Mutational analysis of a minibinder against a Betaproteobacteria death domain-containing protein

The target is a death domain-containing protein from Betaproteobacteria.

Target sequence: MNQLILDDKTIRKSLIKRLSQQSPAPKALLEELRVHNGNAIADVVTVHSAAHCYEIKGETDSIYRILRQSRYFDLVFERITLVTVARHTDNALRLAPPHWGIMVAKQRSEEISISHVRAASLSPLFDKRLALLTLWKSEMVEVAGDSTIEKPEKLNRSELSDILASMLSKDSVNKSIGEKLKSRNS

Starting minibinder sequence: MWELEVNFDKNPLFAAVVMYYYYVFEGGDDKEKFKEFLVKKKGVSPSLVDKAIKQYEKMYLGL

Folding the sequences together gives this model.
Amino acid sequence: MNQLILDDKTIRKSLIKRLSQQSPAPKALLEELRVHNGNAIADVVTVHSAAHCYEIKGETDSIYRILRQSRYFDLVFERITLVTVARHTDNALRLAPPHWGIMVAKQRSEEISISHVRAASLSPLFDKRLALLTLWKSEMVEVAGDSTIEKPEKLNRSELSDILASMLSKDSVNKSIGEKLKSRNS
Amino acid sequence: MWELEVNFDKNPLFAAVVMYYYYVFEGGDDKEKFKEFLVKKKGVSPSLVDKAIKQYEKMYLGL
Repeated sequence: MNQLILDDKTIRKSLIKRLSQQSPAPKALLEELRVHNGNAIADVVTVHSAAHCYEIKGETDSIYRILRQSRYFDLVFERITLVTVARHTDNALRLAPPHWGIMVAKQRSEEISISHVRAASLSPLFDKRLALLTLWKSEMVEVAGDSTIEKPEKLNRSELSDILASMLSKDSVNKSIGEKLKSRNS
Repeated sequence: MWELEVNFDKNPLFAAVVMYYYYVFEGGDDKEKFKEFLVKKKGVSPSLVDKAIKQYEKMYLGL
């Protein structure tokens, strides 16, 4: 008899393994990423060209909790996917924002398989400035390094994120964030 | 909130569905008021708003 309970921790381990084995592999994978000035914490984030947030709700969780944080994630990430379990799937489809992806974890013998119910669409709420605030000030200063910004280290995070968002395209913002998130792996 | 900046460029119907989702999520219950807002403040066509509300109803209410 298999004793695996599909709780958040168990699902997270399998999800990270699956995401790390993508082809191509993500250039960054982080856990517990603080966003929106600490108003939300993303469970798992991968970066290829832009950040993709994966939120996990296992068998012991309430699916209704996604409602508290969904707006914050929509502002910061290009894509968001809810990763849950079979018995929550109908509620996930009724409750998650329409652009969120949905994946389902199931126990297959001694292993956990994760499959798509619905692919993520790009968030129409993505905001360059709020996404840039995921970075530490020092990282934003490095992003500003080749720009015309004079003495970027003298600006606060709010000023710096405003200016960078006004200067950079969405693609450049996503690329810059991805590079800094990759570098955090110390 | 109505201050959210929503990108309508690539898929305006879907963007309207997302806006209506959040309108209802925050307690909105007046389809005509929502429609007036999107038409007047965001410049979307009235028929697009009608389609977005119907798509929401199919997705979330089983209609």

All structures and binding effects described here are computed from predicted models of the interface, and none is measured.

The first variant applies V6->I + A15->I to the starting design, which serves as the template, and computed binding goes down sharply. In the template, binder loop residue V6 rests on target P124 and L125, while A15 in helix 1 only grazes P124. The variant has no reliable pose. Added bulk may crowd this target loop, although the two mutations cannot be separated.

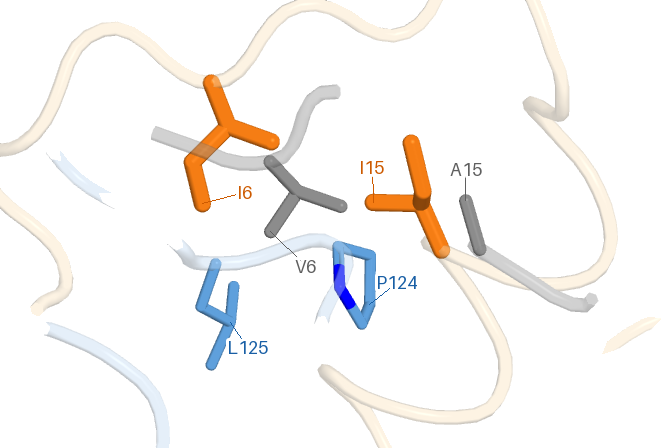
V6->I + A15->I beside target P124 and L125, with old side chains in gray, new ones in orange and target residues in blue. Dashes in these pictures mark polar contacts in a single prediction; a bond that most other predictions lack is treated as absent in the text.

With V6->P + F25->M + M59->L, the modelled interface deteriorates severely. Besides V6, these mutations replace binder F25, which lies against target L67, and M59 in helix 3, which lies against target P98. All the replacements are nonpolar, yet no dependable pose emerges, so shape or backbone geometry may matter as well as hydrophobicity.

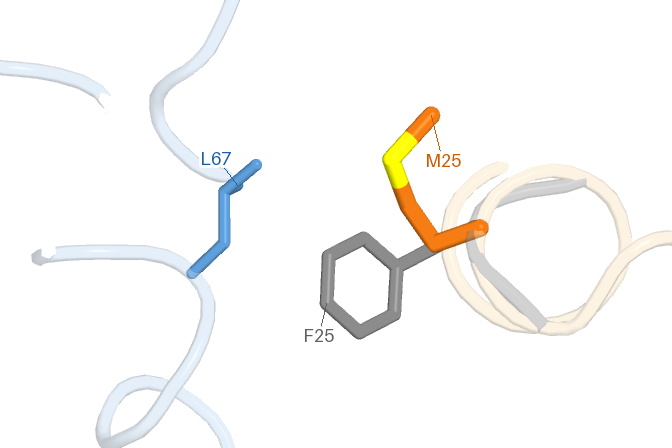
F25->M near target L67, with the variant superimposed on the template's pose.

The variant Y21->F + Y22->F underperforms in silico by a wide margin. In helix 1, binder Y21 hydrogen-bonds to the backbone of target L95 and covers A96, P97 and P98, while Y22 hydrogen-bonds to target S70 and D74 and contacts R71 and L125. Phenylalanine keeps the rings but lacks the hydroxyls. The binder can no longer be placed with confidence, suggesting that at least one hydroxyl helps to anchor it.

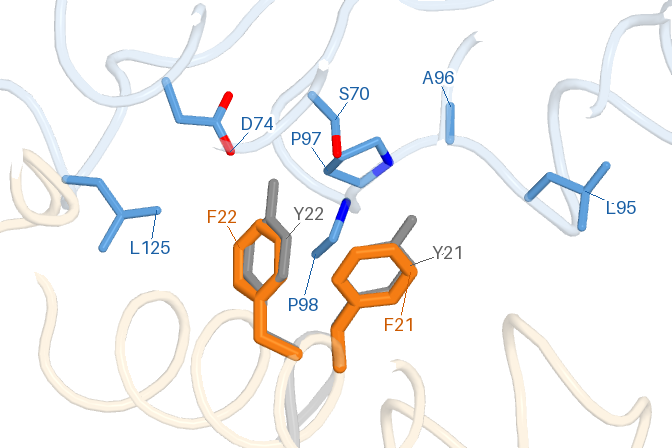
Y21->F + Y22->F among target S70, D74, L95 to P98 and L125, overlaid on the template's pose.

Predicted affinity is lower for M1->E + E5->P + Y21->V, and the binder adopts a different pose. Neither residue at position 1 holds a steady contact. Binder E5 only skims target P124 and L125, whereas P5 meets target H36, Y72 and L75 and forms a backbone hydrogen bond to H36. V21 lies on target L125, having left the L95 to P98 stretch. The new contacts apparently do not make up for the original arrangement.

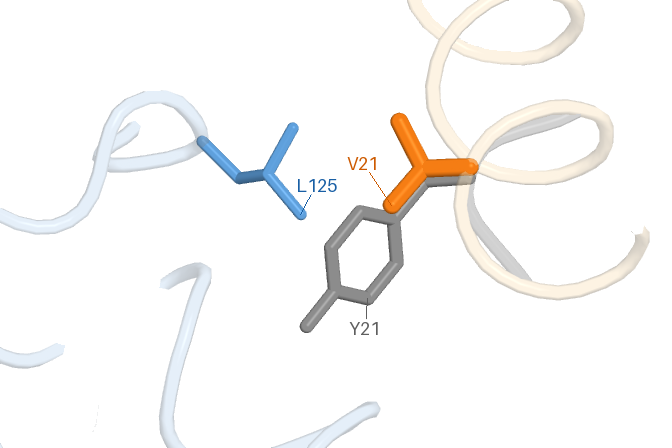
Y21->V near target L125, with the earlier binder superimposed on the new pose.

With F25->L, the modelled interface improves. Both side chains rest on target L67 from helix 1, so the contacts do not explain the gain, though the smaller leucine may fit more comfortably. This variant becomes the template.

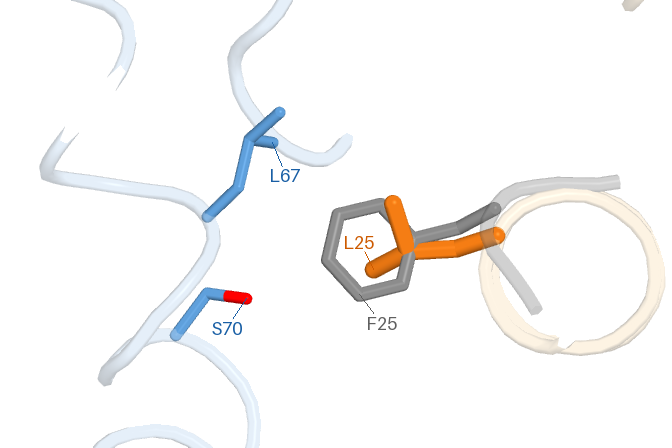
F25->L beside target L67 and S70.

V18->T makes the modelled interaction weaker. Binder V18, in helix 1, sits against target P98, H99 and P124. The similarly sized threonine adds a hydrogen bond to H99 but loses P98, while binder L4 and Y22 gain contact with target L75 and S70, respectively. A nonpolar side chain seems better suited to this proline-lined site, and the template is retained.

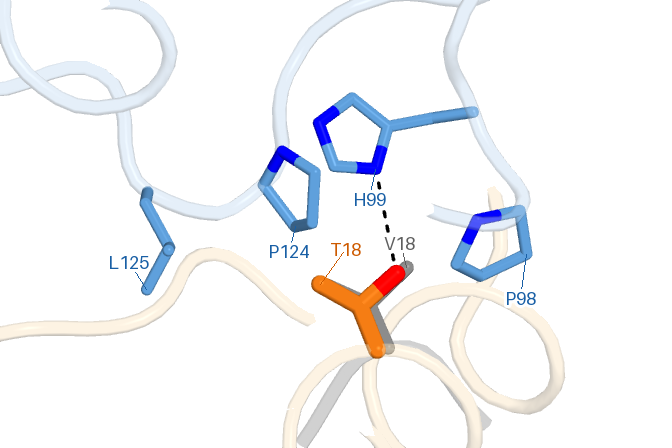
V18->T with target P98, H99, P124 and L125.

Computed binding goes down with E5->L + Y60->R. Position 5 remains at the fringe of the interface. Binder Y60, in helix 3, leans on target R94 and hydrogen-bonds to the backbone of A96. Arginine loses that bond and brings a positive charge close to R94, a plausible source of the decline.

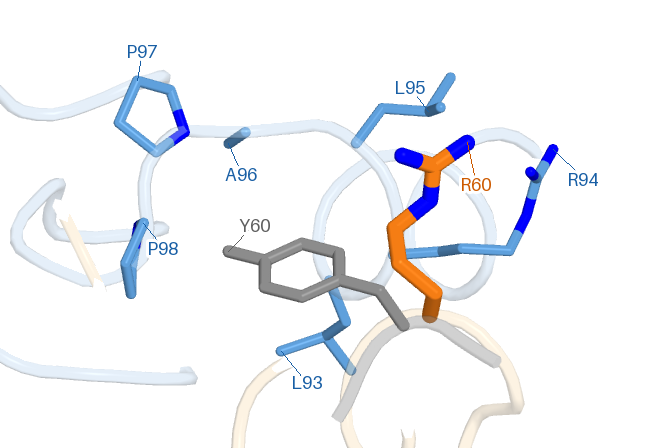
Y60->R beside target L93 to P98.

For A15->E, predicted affinity is much lower. The binder's alanine makes only glancing contact with target P124, yet this mutation alone leaves no reliable pose. The position probably has little room for a longer side chain, particularly a charged one.

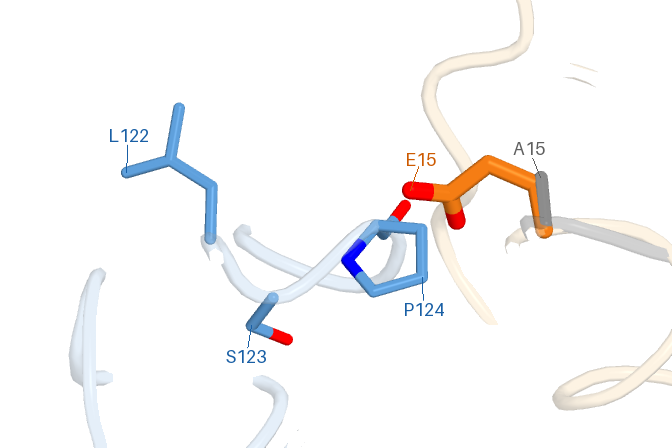
A15->E near target L122, S123 and P124, overlaid on the template's pose.

A15->F + Y22->K makes the modelled interaction far weaker, and the pose is again uncertain. Phenylalanine puts a large ring beside target P124. Lysine could in principle pair with target D74, but it is unlikely to reproduce the way Y22 combines hydrogen bonds to S70 and D74 with packing on R71 and L125. Either mutation could be responsible.

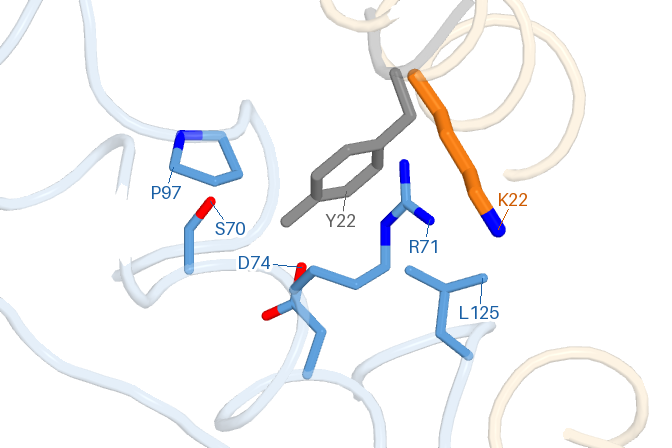
Y22->K among target S70, R71, D74, P97 and L125, overlaid on the template's pose.

With E5->D + M59->I + Y60->W, computed binding goes down steeply, and no trustworthy pose is found. Apart from shortening the peripheral E5, the variant puts a branched side chain where binder M59 meets target P98 and a larger ring where Y60 meets R94 and A96. Helix 3 may fit poorly as a result, but no single mutation is isolated.

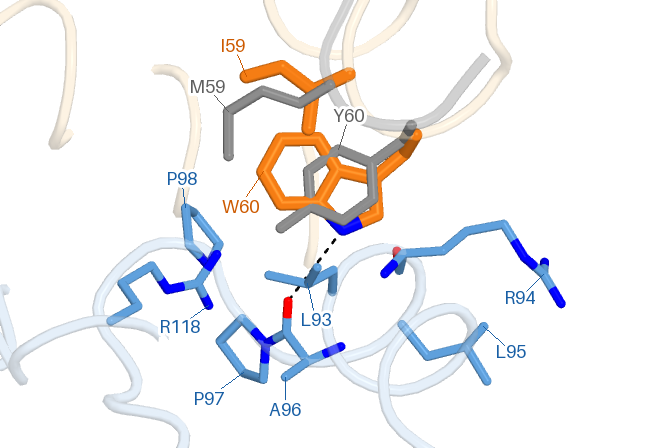
M59->I + Y60->W beside target L93 to P98 and R118.

The variant L4->R + L25->Q + E26->Q outperforms the template in silico. Binder L4 only brushes target L75 and L125, whereas R4 lies along L75 and forms a salt bridge with D127. Q25 exchanges packing on target L67 for a hydrogen bond to R71. Q26 gives up the salt bridge that E26 made with R71, and binder M1 gains contact with that arginine. The new polar interactions may outweigh the lost one, and all three mutations pass into the template.

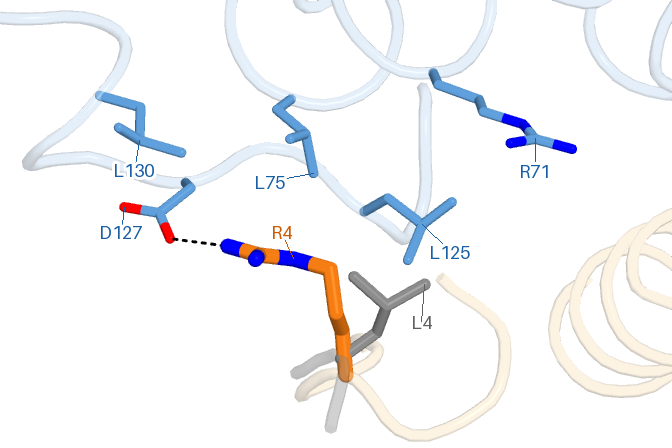
L4->R with target R71, L75, L125, D127 and L130.

The modelled interface deteriorates markedly with V18->A + Q25->N. Binder A18 retains target P124 but no longer reaches P98 or H99. N25, a methylene shorter than glutamine, loses the hydrogen bond to target R71 and only skims L67. Both side chains appear too short for their sites.

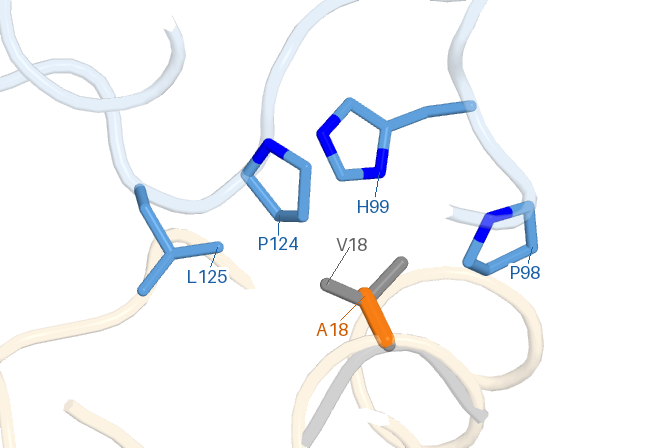
V18->A with target P98, H99, P124 and L125.

Predicted affinity is higher for F14->L + Q26->E. In helix 1, binder L14 keeps the phenylalanine's contacts with target P98 and H99 but not S121, and the neighbouring A15 settles against P124. E26 packs against target R71 and restores the salt bridge. The recovered charge pair is a likely contributor, though a closer fit around L14 may also help. This variant is the new template.

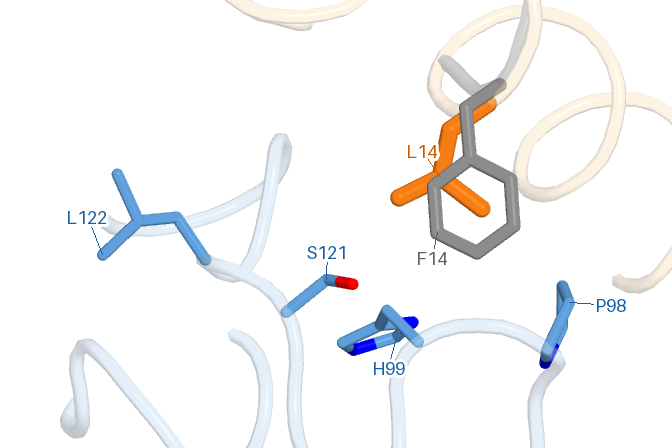
F14->L with target P98, H99, S121 and L122.

M1->D + N7->V + Y21->V underperforms heavily in silico and yields no dependable pose. In the template, binder M1 rests on target R71 and L75, and loop residue N7 contacts target P124 and forms a backbone-to-backbone hydrogen bond with it. The variant alters both residues and removes the Y21 ring and hydroxyl, so the loss has several possible sources.

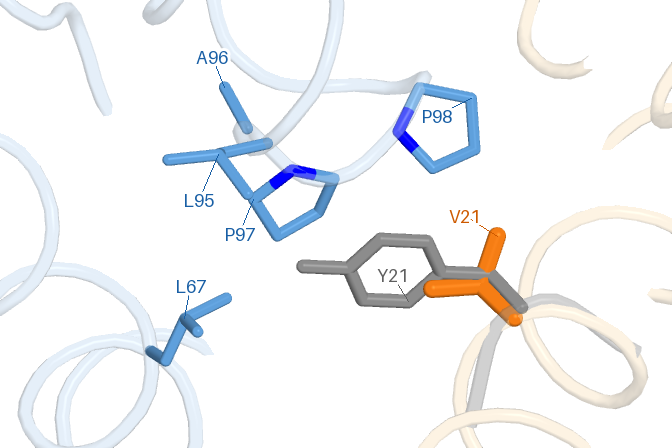
Y21->V near target L67 and L95 to P98, overlaid on the template's pose.

With R4->L + Y21->F + Y60->F, the modelled interaction gets weaker. Both phenylalanines still pack along the target's R94 to P98 stretch, but the hydrogen bonds to the L95 and A96 backbone are gone. Binder L4 moves to target L125, without the D127 salt bridge. M1 also loses its contacts, and Y22 its bond to the target S70 backbone. Extra packing by V18 and Y22 does not seem to replace these interactions.

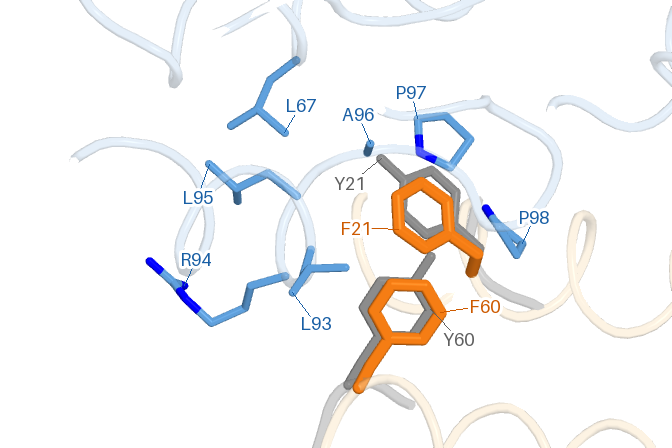
Y21->F + Y60->F with target L67 and L93 to P98.

For Y21->V alone, computed binding goes down drastically and the binder has no reliable placement. Valine can neither span target A96 to P98 nor offer a hydroxyl to the L95 backbone. This single mutation marks Y21 as a probable anchor and could account for much of the decline in the earlier variants containing it.

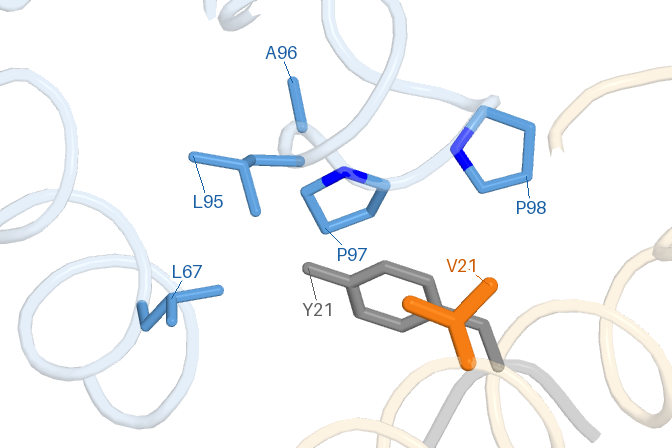
Y21->V beside target L67 and L95 to P98.

Predicted affinity is far lower with V6->I + N7->S + Y60->E. Binder I6 keeps its contacts with target P124 and L125, and S7 keeps the backbone hydrogen bond, but positions 7 and 15 no longer pack on P124. M1 picks up target L125. Despite its complementary charge, E60 hardly reaches target R94 and loses the bond to A96, suggesting that charge is a poor substitute for tyrosine here.

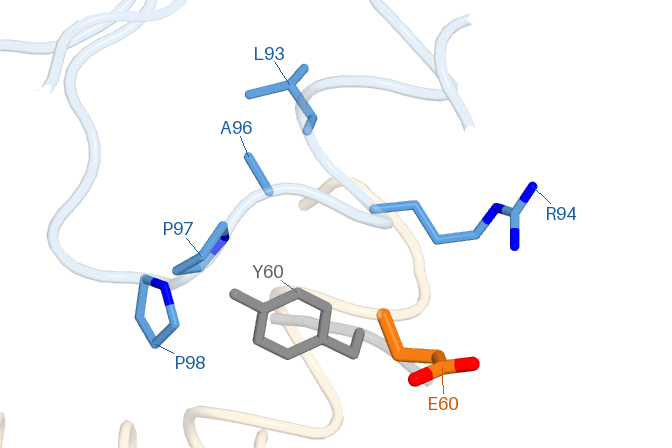
Y60->E with target L93, R94, A96, P97 and P98.

With R4->E + A15->M, the modelled interface deteriorates greatly. Binder E4 holds no steady contact, consistent with repulsion from its former partner, target D127. M15 still meets target P124, but V6 loses that contact, possibly through crowding, and M1 leaves target R71 and L75. Added packing of Y22 on target R71 and D74 does not compensate.

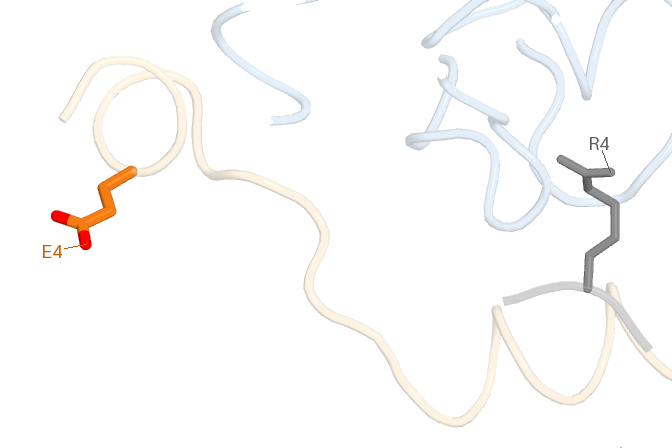
R4->E, with the earlier binder superimposed on the new pose and no target residue near enough to draw.

The best design overall is the template established by F14->L + Q26->E, which differs from the start by L4->R + F14->L + F25->Q. It has a confidently modelled interface and far outperforms the starting design in silico.

Final sequence: MWEREVNFDKNPLLAAVVMYYYYVQEGGDDKEKFKEFLVKKKGVSPSLVDKAIKQYEKMYLGL

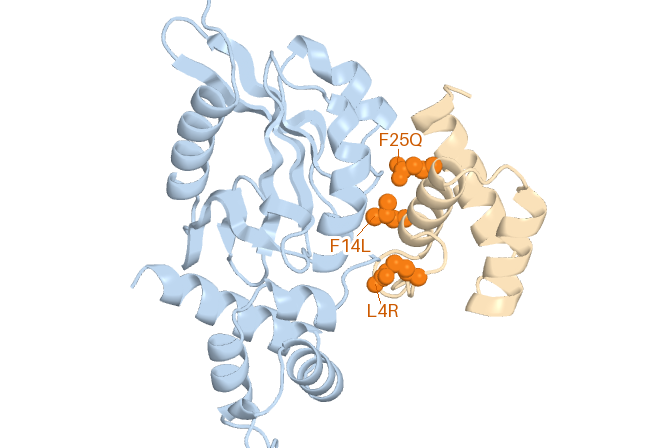
The final complex, with the target in pale blue, the binder in pale orange and the side chains that differ from the start as orange spheres.

The predictions favor a binder that covers target P98 and P124 with closely fitting nonpolar residues and surrounds them with specific polar contacts. Binder V6, L14, V17, V18 and M59 supply the packing, A15 stays small, and the N7 backbone pairs with P124. Tyrosines are preferred at binder positions 21, 22 and 60, where they combine packing with hydrogen bonds to target L95, to S70 and D74, and to A96, respectively. At the edge, the models favor R4 opposite target D127, and Q25 and E26 opposite target R71, although these residues enter only alongside other mutations.

Single mutations argue against valine at binder position 21, threonine at 18 and glutamate at 15. Combined mutations also caution against bulk at 15, shorter side chains at 18 and 25, an acid at 4, either charge at 60, and removal of the tyrosine hydroxyls.